# Fitting a nanobody to a strand edge on UDP-N-acetylglucosamine kinase

A phenylalanine projects from a helix of UDP-N-acetylglucosamine kinase from Cyanophyceae, beside a hydrophobic patch and the edge of a beta strand. That surface is the target for a 117-residue nanobody. Structures and binding changes alike come from computational prediction, not from lab measurement.

Target sequence: MNDKADFAFKTTLAARNFARFIRECKNQDYIINLIYFWLESPELAITRVRRRVASGGHNIPEDIIRRRYERGRRNLTDLYLPLCNTWIVYNNSGDEPQLLAETGINQEVIIYEYRIWNQIRAR

Starting nanobody: EVQLVESGGGLVQPGGSLTLSCAASGFSVGTNNMAWYRQAPGKKRELVAYILDIGILIYMKSVKGRFTISRDNAKNSVYLQMNSLRAEDTAVYYCAALELATGNEYWGQGTLVTVSS

Here is the predicted structure of the unmutated complex.
Amino acid sequence: MNDKADFAFKTTLAARNFARFIRECKNQDYIINLIYFWLESPELAITRVRRRVASGGHNIPEDIIRRRYERGRRNLTDLYLPLCNTWIVYNNSGDEPQLLAETGINQEVIIYEYRIWNQIRAR
Amino acid sequence: EVQLVESGGGLVQPGGSLTLSCAASGFSVGTNNMAWYRQAPGKKRELVAYILDIGILIYMKSVKGRFTISRDNAKNSVYLQMNSLRAEDTAVYYCAALELATGNEYWGQGTLVTVSS
């Protein structure tokens, strides 16, 4: 049995266990990258899902979209940014992704849009 | 009812590129965790790349910077872009999924990648 592969695959079911899984991957020399596409509001997320449903995609109830939006934003800053080897965050609210912030060469944070970045990090 | 179908494998020279594709049916790649594994002859199957529904990407150290995992939710497909291929990348590559609601694992049949002069 390949315990590394089984462990990595099976522990992604709960948000709490996700951090433990990421730490185990780092201990086994895996590289963890995060690419996050931020939307300026949960209403925009709902609109994007509705367009996808109109094109034949799967529907998700609005209350679930709102909860996922807020949980994802909080978990991004509180849990995932500190854990990942590298990350990049885009503002995907418009027609094209706009680069907001990323890790630099020396693990420094490079911020391109301070006002928006502070909004994402707020509470 | 869940099916994962890989394609894109083949013979390629060292330094070359290939794109592997995994078409999924019976579940959504956009809301589930998807992975590429590989198994070389006589070796254990190993995780190559993992894409999580929250935007986290995990790579083997030896493929970081050369391989890119991605997904296209509209086509319900997952890809592995492999660049700068080396002889040690020769293996059968498998697409795999963990269905979040059930914990069930699904595997494709694999696609052979051979990197040889």

Residues are numbered sequentially along each chain, without an antibody numbering scheme. The phenylalanine is target Phe18, and it starts out against Leu52 and Ile56 in the binder's second recognition loop, CDR2. In the same loop, Gly55, Leu57 and Tyr59 form backbone hydrogen bonds with target Ile35, Asn33 and Ile31, pairing like neighboring strands in a sheet.

A script picks the mutations. Each candidate is made from, and compared with, the best design so far, called the parent.

## Candidate 1: p.Ile58Tyr

The p.Ile58Tyr mutation sharply weakens predicted binding. In the parent, binder Ile58 nestles among target Phe21, Cys25, Tyr30 and Ile32. With tyrosine there, the complex cannot be modelled reliably. A plausible reading is that this hydrophobic pocket has trouble accommodating a long ring with a polar tip. The starting design remains the parent.

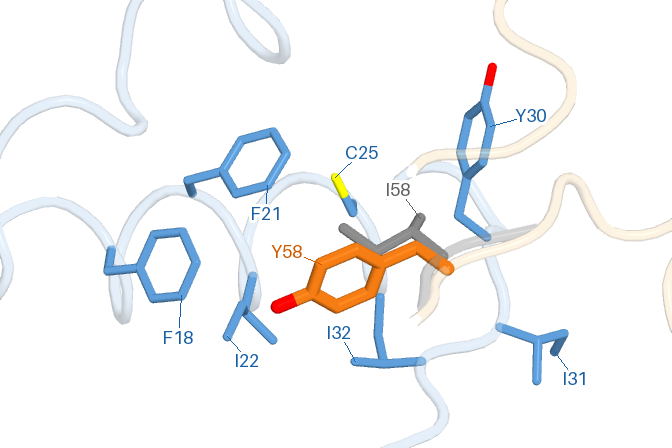
The p.Ile58Tyr mutation overlaid on the parent's pose, with the old side chain gray, the new one orange, and target residues including Phe21, Cys25, Tyr30 and Ile32 blue. Each close-up shows one of several predicted models, with close polar atoms joined by dashes; the discussion ignores those that don't recur across predictions.

## Candidate 2: p.Ile54Lys + p.Leu57Asn

For p.Ile54Lys + p.Leu57Asn, the prediction is a large impairment. Binder Ile54 only grazes target Leu34 and Tyr36, while binder Leu57 rests on target Ile35. Trading these CDR2 hydrocarbons for a charge and an amide leaves no trustworthy pose. Either mutation could be responsible, and both are dropped.

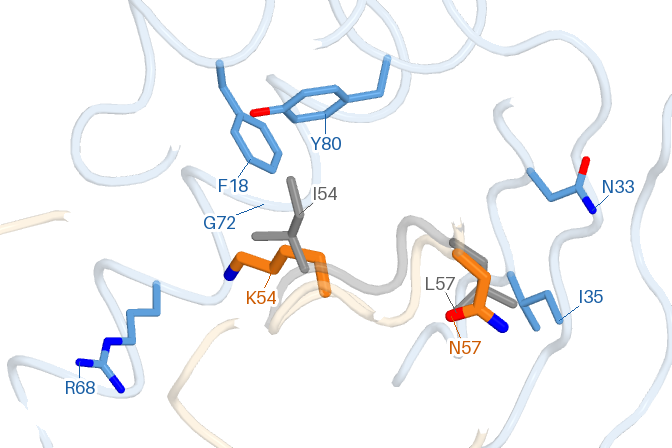
The p.Ile54Lys + p.Leu57Asn pair overlaid on the parent's pose, near target Phe18, Asn33, Ile35 and Tyr80.

## Candidate 3: p.Leu57Asp + p.Leu100Val

With p.Leu57Asp + p.Leu100Val, the computed strength of the interaction is essentially undisturbed. Binder Asp57 loses leucine's packing against target Ile35 but keeps the backbone bond to target Asn33, and the pose shifts. In CDR3, position 100 swaps a glancing contact with target Thr12 for one with Leu13. The surviving strand pairing may help explain the tolerance. Neither mutation is kept.

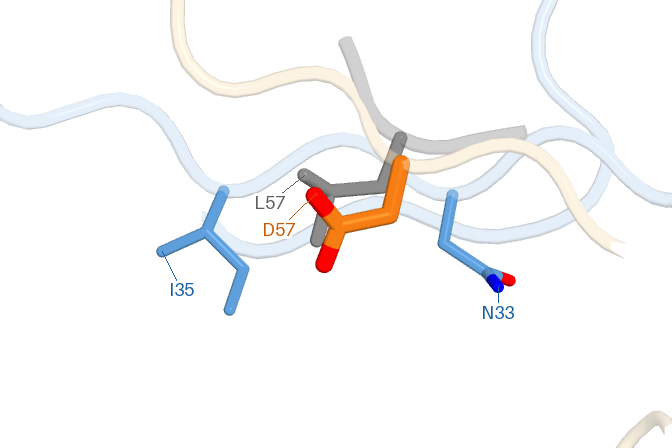
The p.Leu57Asp mutation beside target Asn33 and Ile35.

## Candidate 4: p.Leu98Ile

Introducing p.Leu98Ile is expected to leave binding about the same. Leu98 in the binder's CDR3 leans on target Phe9, whereas isoleucine, which branches nearer the backbone, finds no consistent partner. That contact therefore seems to contribute little. The parent stays.

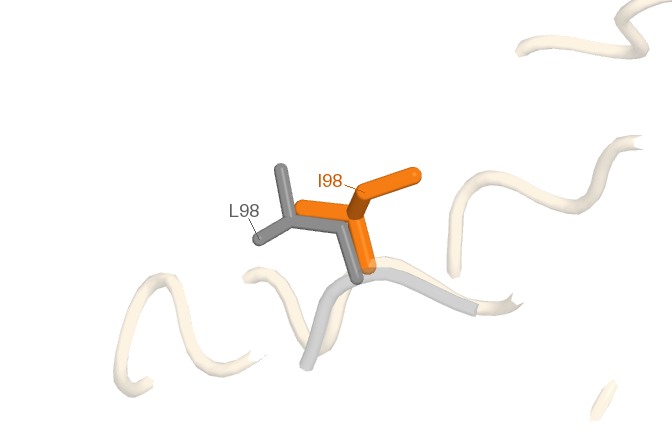
The p.Leu98Ile mutation, with the parent overlaid on the new pose and no target residue near enough to draw.

## Candidate 5: p.Leu57Tyr

In the p.Leu57Tyr variant, the binder's modelled hold on the target is stronger. Like leucine, Tyr57 bonds through its backbone to target Asn33 and lies against target Ile35. A flat ring may cover that isoleucine better, though the unchanged partners do not establish why it helps. This candidate becomes the parent.

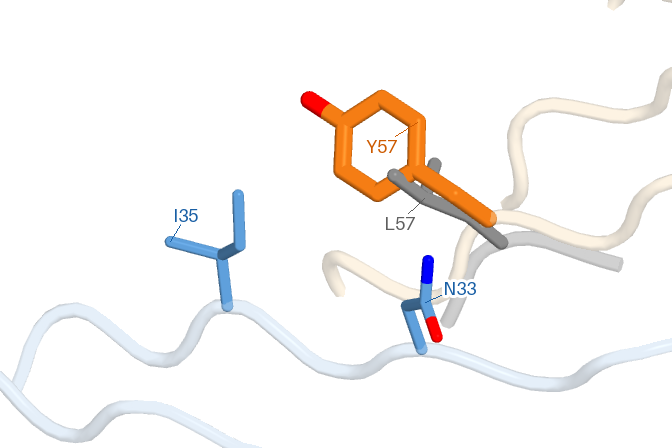
The p.Leu57Tyr mutation next to target Asn33 and Ile35.

## Candidate 6: p.Tyr57Asn

The p.Tyr57Asn mutation greatly weakens predicted binding. A small amide replaces the ring lying on target Ile35, and no dependable pose emerges. This suggests that binder Asn57 could alone account for candidate 2. Lost packing is an incomplete explanation, however, since the similarly sized aspartate is tolerated in candidate 3. The binder keeps Tyr57.

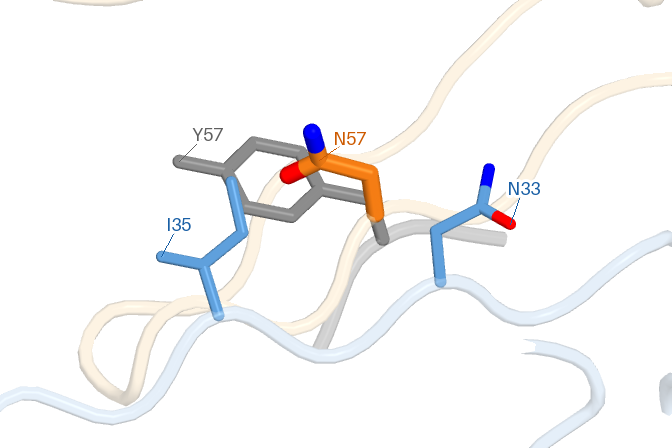
The p.Tyr57Asn mutation with target Asn33 and Ile35.

## Candidate 7: p.Gly55Lys + p.Ala101Val

The modelled verdict on p.Gly55Lys + p.Ala101Val is a probable wash. Binder Lys55 retains glycine's backbone bond to target Ile35 and adds packing against Leu34 and Tyr36. Position 101 in CDR3 makes no lasting contact either way.

As the pose shifts, binder Leu52, Asp53 and Leu98 pick up target Phe21, Phe18 and Thr12 respectively, while binder Ile54 leaves Phe18. The rearrangement brings no net predicted benefit and is not carried forward.

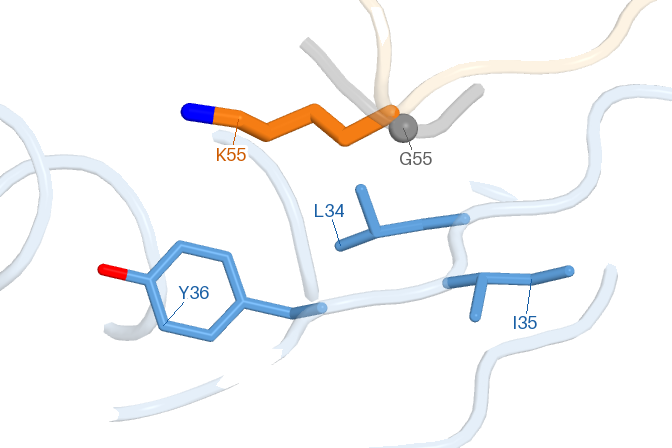
The p.Gly55Lys mutation alongside target Leu34, Ile35 and Tyr36.

## Candidate 8: p.Ile56Phe + p.Ile58Val

Due to p.Ile56Phe + p.Ile58Val, the predicted interaction is undermined. Binder Ile56 touches target Leu34 and Tyr80, and the larger phenylalanine also reaches Phe18, Ile22 and Cys84. Meanwhile, the shorter binder Val58 keeps target Tyr30 and Ile32 but loses Phe21 and Cys25, and the pose moves. An underfilled pocket at 58 or crowding at 56 could be the cost. Both mutations are discarded.

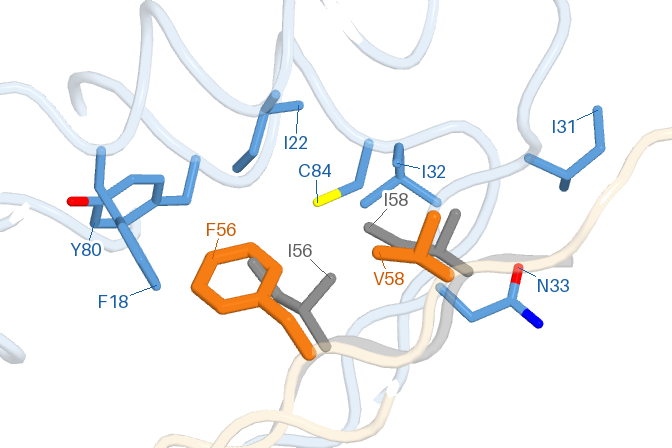
The p.Ile56Phe + p.Ile58Val pair among target Phe18, Ile22, Ile32, Tyr80 and Cys84.

## Candidate 9: p.Asn33Leu + p.Ile58Leu

Introducing p.Asn33Leu + p.Ile58Leu is predicted to lower binding steeply. The binder's own Asn33, in CDR1, brushes target Phe18, while its replacement settles against target Phe9. Binder Leu58 meets the same pocket residues as isoleucine, and binder Ile54 loses target Phe18.

These contacts do not explain so large a drop. Leucine's different branching may fit poorly, but the CDR1 mutation could equally be at fault. The parent is retained.

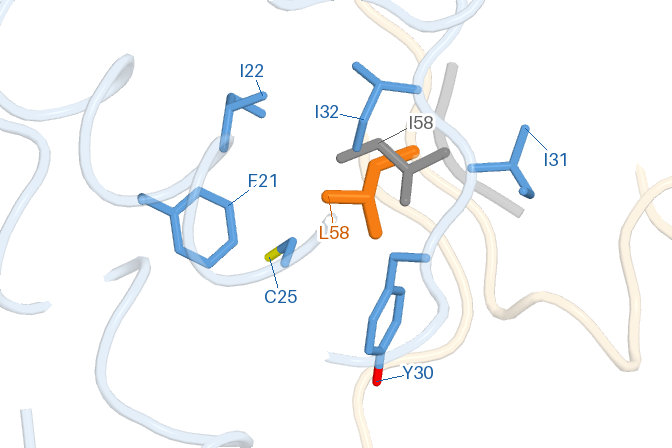
The p.Ile58Leu mutation amid target Phe21, Ile22, Cys25, Tyr30 and Ile32.

## Candidate 10: p.Thr31Ile + p.Leu52Ser

In the p.Thr31Ile + p.Leu52Ser variant, the computed grip on the target is stronger. Thr31 in the binder's CDR1 scarcely reaches target His58, whereas isoleucine finds a hydrophobic partner in Ile60 on the same target loop. In CDR2, the small Ser52 still touches target Phe18, although binder Ile54 no longer does.

The new loop contact is an appealing explanation, but neither mutation is tested alone. Both pass into the new parent.

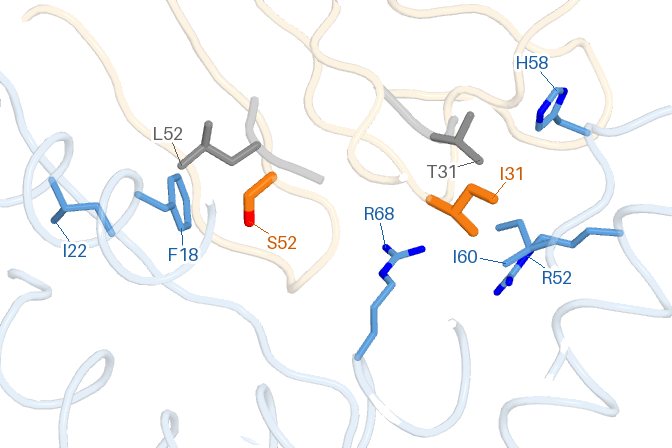
The p.Thr31Ile + p.Leu52Ser pair with target Phe18, His58, Ile60 and Arg68.

## Candidate 11: p.Ile54Trp + p.Gly55Ser

The p.Ile54Trp + p.Gly55Ser pair has little effect on predicted binding. Binder Ile54 rests on target Tyr80. Tryptophan also spreads over target Leu34, Tyr36, Arg68, Arg71 and Gly72, and hydrogen bonds to the Arg68 backbone. Binder Ser55 preserves the strand pairing and touches target Leu34 and Tyr36.

In the shifted pose, binder Asp53 gains a backbone hydrogen bond with target Arg68, and binder Ile56 trades target Tyr80 for Ile22. A broader footprint is not necessarily a better one, and the parent stands.

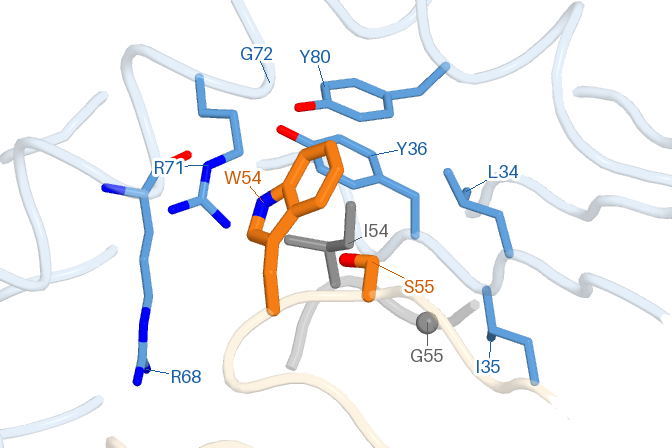
The p.Ile54Trp + p.Gly55Ser pair near target Leu34, Tyr36, Arg68, Arg71 and Tyr80.

## Candidate 12: p.Tyr57Leu + p.Ala101Ile

For p.Tyr57Leu + p.Ala101Ile, the forecast is an impairment. Binder Leu57 keeps the backbone bond and touches target Asn33 as well as Ile35, while binder position 101 still lacks a steady partner. In the framework, Lys64 gains a hydrogen bond to target Asn33, and Lys61 loses its backbone bond to target Asp29.

The result mirrors candidate 5, which points to the missing tyrosine as the likely cause. Neither mutation is adopted.

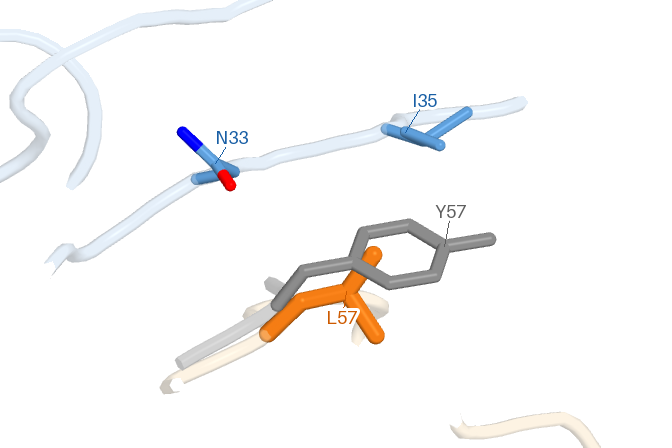
The p.Tyr57Leu mutation beside target Asn33 and Ile35.

## Candidate 13: p.Ile56Leu + p.Leu100Phe

With p.Ile56Leu + p.Leu100Phe, the modelled interaction is about as strong as before. Binder position 56 keeps target Phe18 but exchanges Leu34 and Tyr80 for Ile22 and Ile32. In CDR3, where Leu100 has no regular partner, Phe100 lies across target Ala14, Asn17, Phe18 and Phe21, with a backbone hydrogen bond to Asn17.

Binder Ile54 and Leu98 gain target Phe18 and Phe21 respectively, while binder Tyr57 slips off target Ile35. Gains and losses may cancel, and the parent is unchanged.

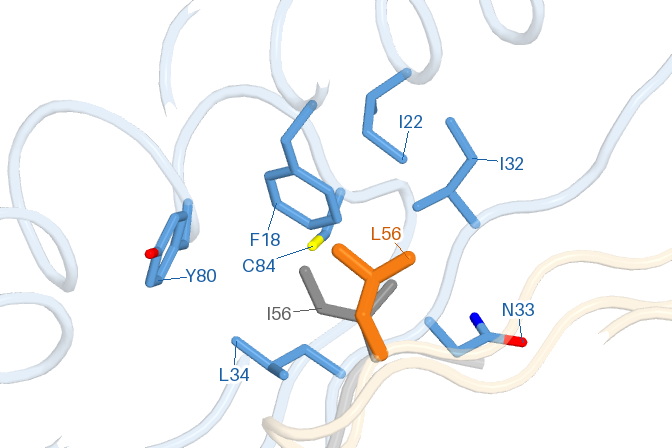
The p.Ile56Leu mutation among target Phe18, Ile22, Ile32, Leu34 and Tyr80.

## Candidate 14: p.Ile58Asn + p.Tyr59Asn

Introducing p.Ile58Asn + p.Tyr59Asn is expected to lower binding drastically. In the parent, Ile58 fills the hydrophobic pocket and Tyr59 pairs with the backbone of target Ile31. The variant cannot be placed with confidence. Burying an amide among nonpolar groups is generally costly, which makes position 58 a suspect, though 59 may contribute. Both mutations are dropped.

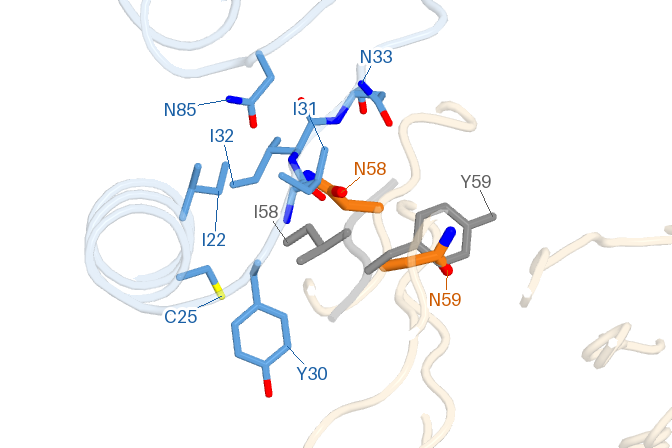
The p.Ile58Asn + p.Tyr59Asn pair overlaid on the parent's pose, near target Cys25, Tyr30, Ile31 and Ile32.

## Candidate 15: p.Ile54Val + p.Tyr57Trp

In the p.Ile54Val + p.Tyr57Trp variant, the binder's predicted hold is weaker. Shortening binder position 54 moves its contact from target Tyr80 to Phe18. Binder Trp57 retains the strand pairing and target Ile35, and adds packing and hydrogen bonding with target Asn33. Losing Tyr80 may matter, or the larger ring may sit less comfortably; the contacts cannot decide. The parent stays.

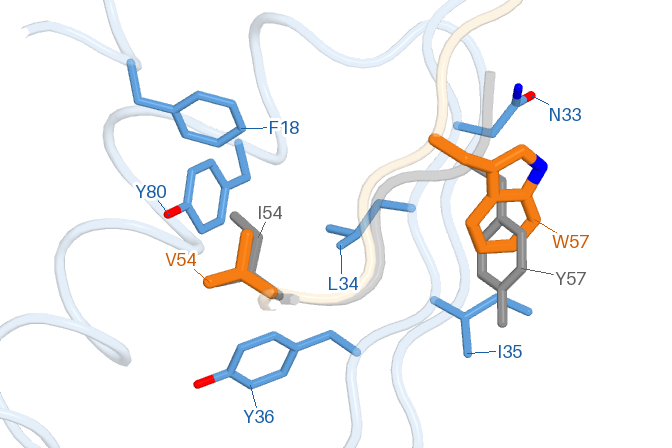
The p.Ile54Val + p.Tyr57Trp pair with target Phe18, Asn33, Ile35 and Tyr80.

## Candidate 16: p.Ser28Val + p.Gly30Gln

The p.Ser28Val + p.Gly30Gln pair improves predicted binding. In the binder's CDR1, Val28 keeps serine's contact with target His58 but offers a nonpolar surface. Gln30 reaches target Ile60, where glycine makes no stable contact. Binder Asp53 also gains a backbone hydrogen bond with target Arg68.

Fuller coverage of the target loop may explain the gain, though the credit cannot be divided. This candidate becomes the parent.

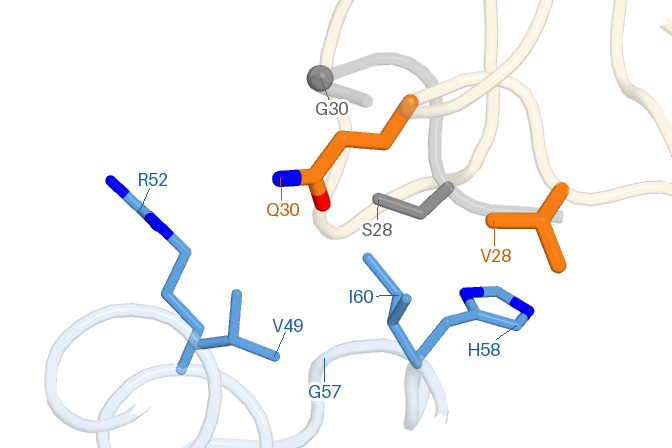
The p.Ser28Val + p.Gly30Gln pair near target Arg52, Gly57, His58 and Ile60.

## Candidate 17: p.Gly55Trp + p.Ile56Tyr

For p.Gly55Trp + p.Ile56Tyr, the computed outcome is a severe impairment. Binder Trp55 keeps the backbone bond to target Ile35 and reaches Phe37. Binder Tyr56 retains target Phe18, Leu34 and Cys84, adds Ile22, Ile32 and Tyr80, and hydrogen bonds to the Tyr80 backbone.

Nothing in these added contacts explains the loss, although adjacent bulky rings might strain the fit along the strand. Neither mutation is kept.

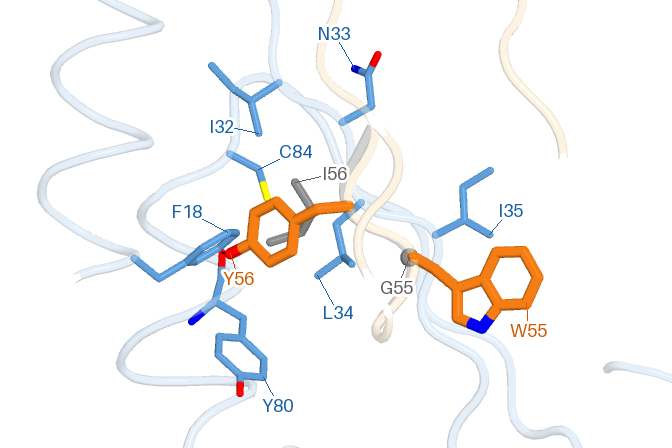
The p.Gly55Trp + p.Ile56Tyr pair among target Phe18, Leu34, Ile35, Tyr80 and Cys84.

## The resulting nanobody

Candidate 16 is the best design overall. It carries p.Ser28Val + p.Gly30Gln + p.Thr31Ile + p.Leu52Ser + p.Leu57Tyr, has a confidently modelled interface, and is predicted to bind far better than the start.

Final sequence: EVQLVESGGGLVQPGGSLTLSCAASGFVVQINNMAWYRQAPGKKRELVAYISDIGIYIYMKSVKGRFTISRDNAKNSVYLQMNSLRAEDTAVYYCAALELATGNEYWGQGTLVTVSS

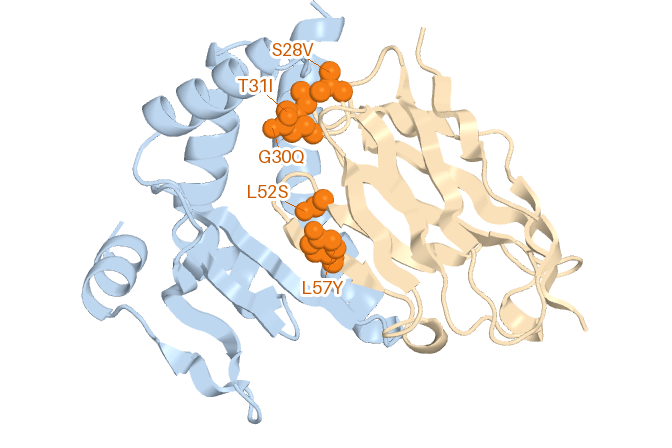
The whole final complex, with the target pale blue, the binder pale orange, and side chains that differ from the start as orange spheres.

## What this target wants from a binder

The predictions favor a CDR2 whose backbone at positions 55, 57 and 59 pairs with target Ile35, Asn33 and Ile31. Along that strand, they prefer tyrosine at binder position 57, lying over target Ile35, and isoleucine at 58, seated among target Phe21, Ile22, Cys25, Tyr30 and Ile32. Every candidate that replaces Ile58 fares worse, although only tyrosine is tested alone.

Around this core, binder Tyr50, Ser52 and Ile56 cover target Phe18, binder Ile54 rests on target Tyr80, and the acidic binder Asp53 forms salt bridges with target Arg68 and Arg71. An aliphatic side chain appears to suit position 56, and glycine suffices at 55. The predictions also favor CDR1 side chains that reach target His58 and Ile60, here Val28, Gln30 and Ile31, though that evidence comes from paired mutations.

The modelled results argue against asparagine at binder position 57, against reshaping 58 and, less certainly, against aromatic rings at 56. Candidates with extra bulk at 54, 55 or 100 touch more of the target without a predicted gain, so fit appears to matter more than size.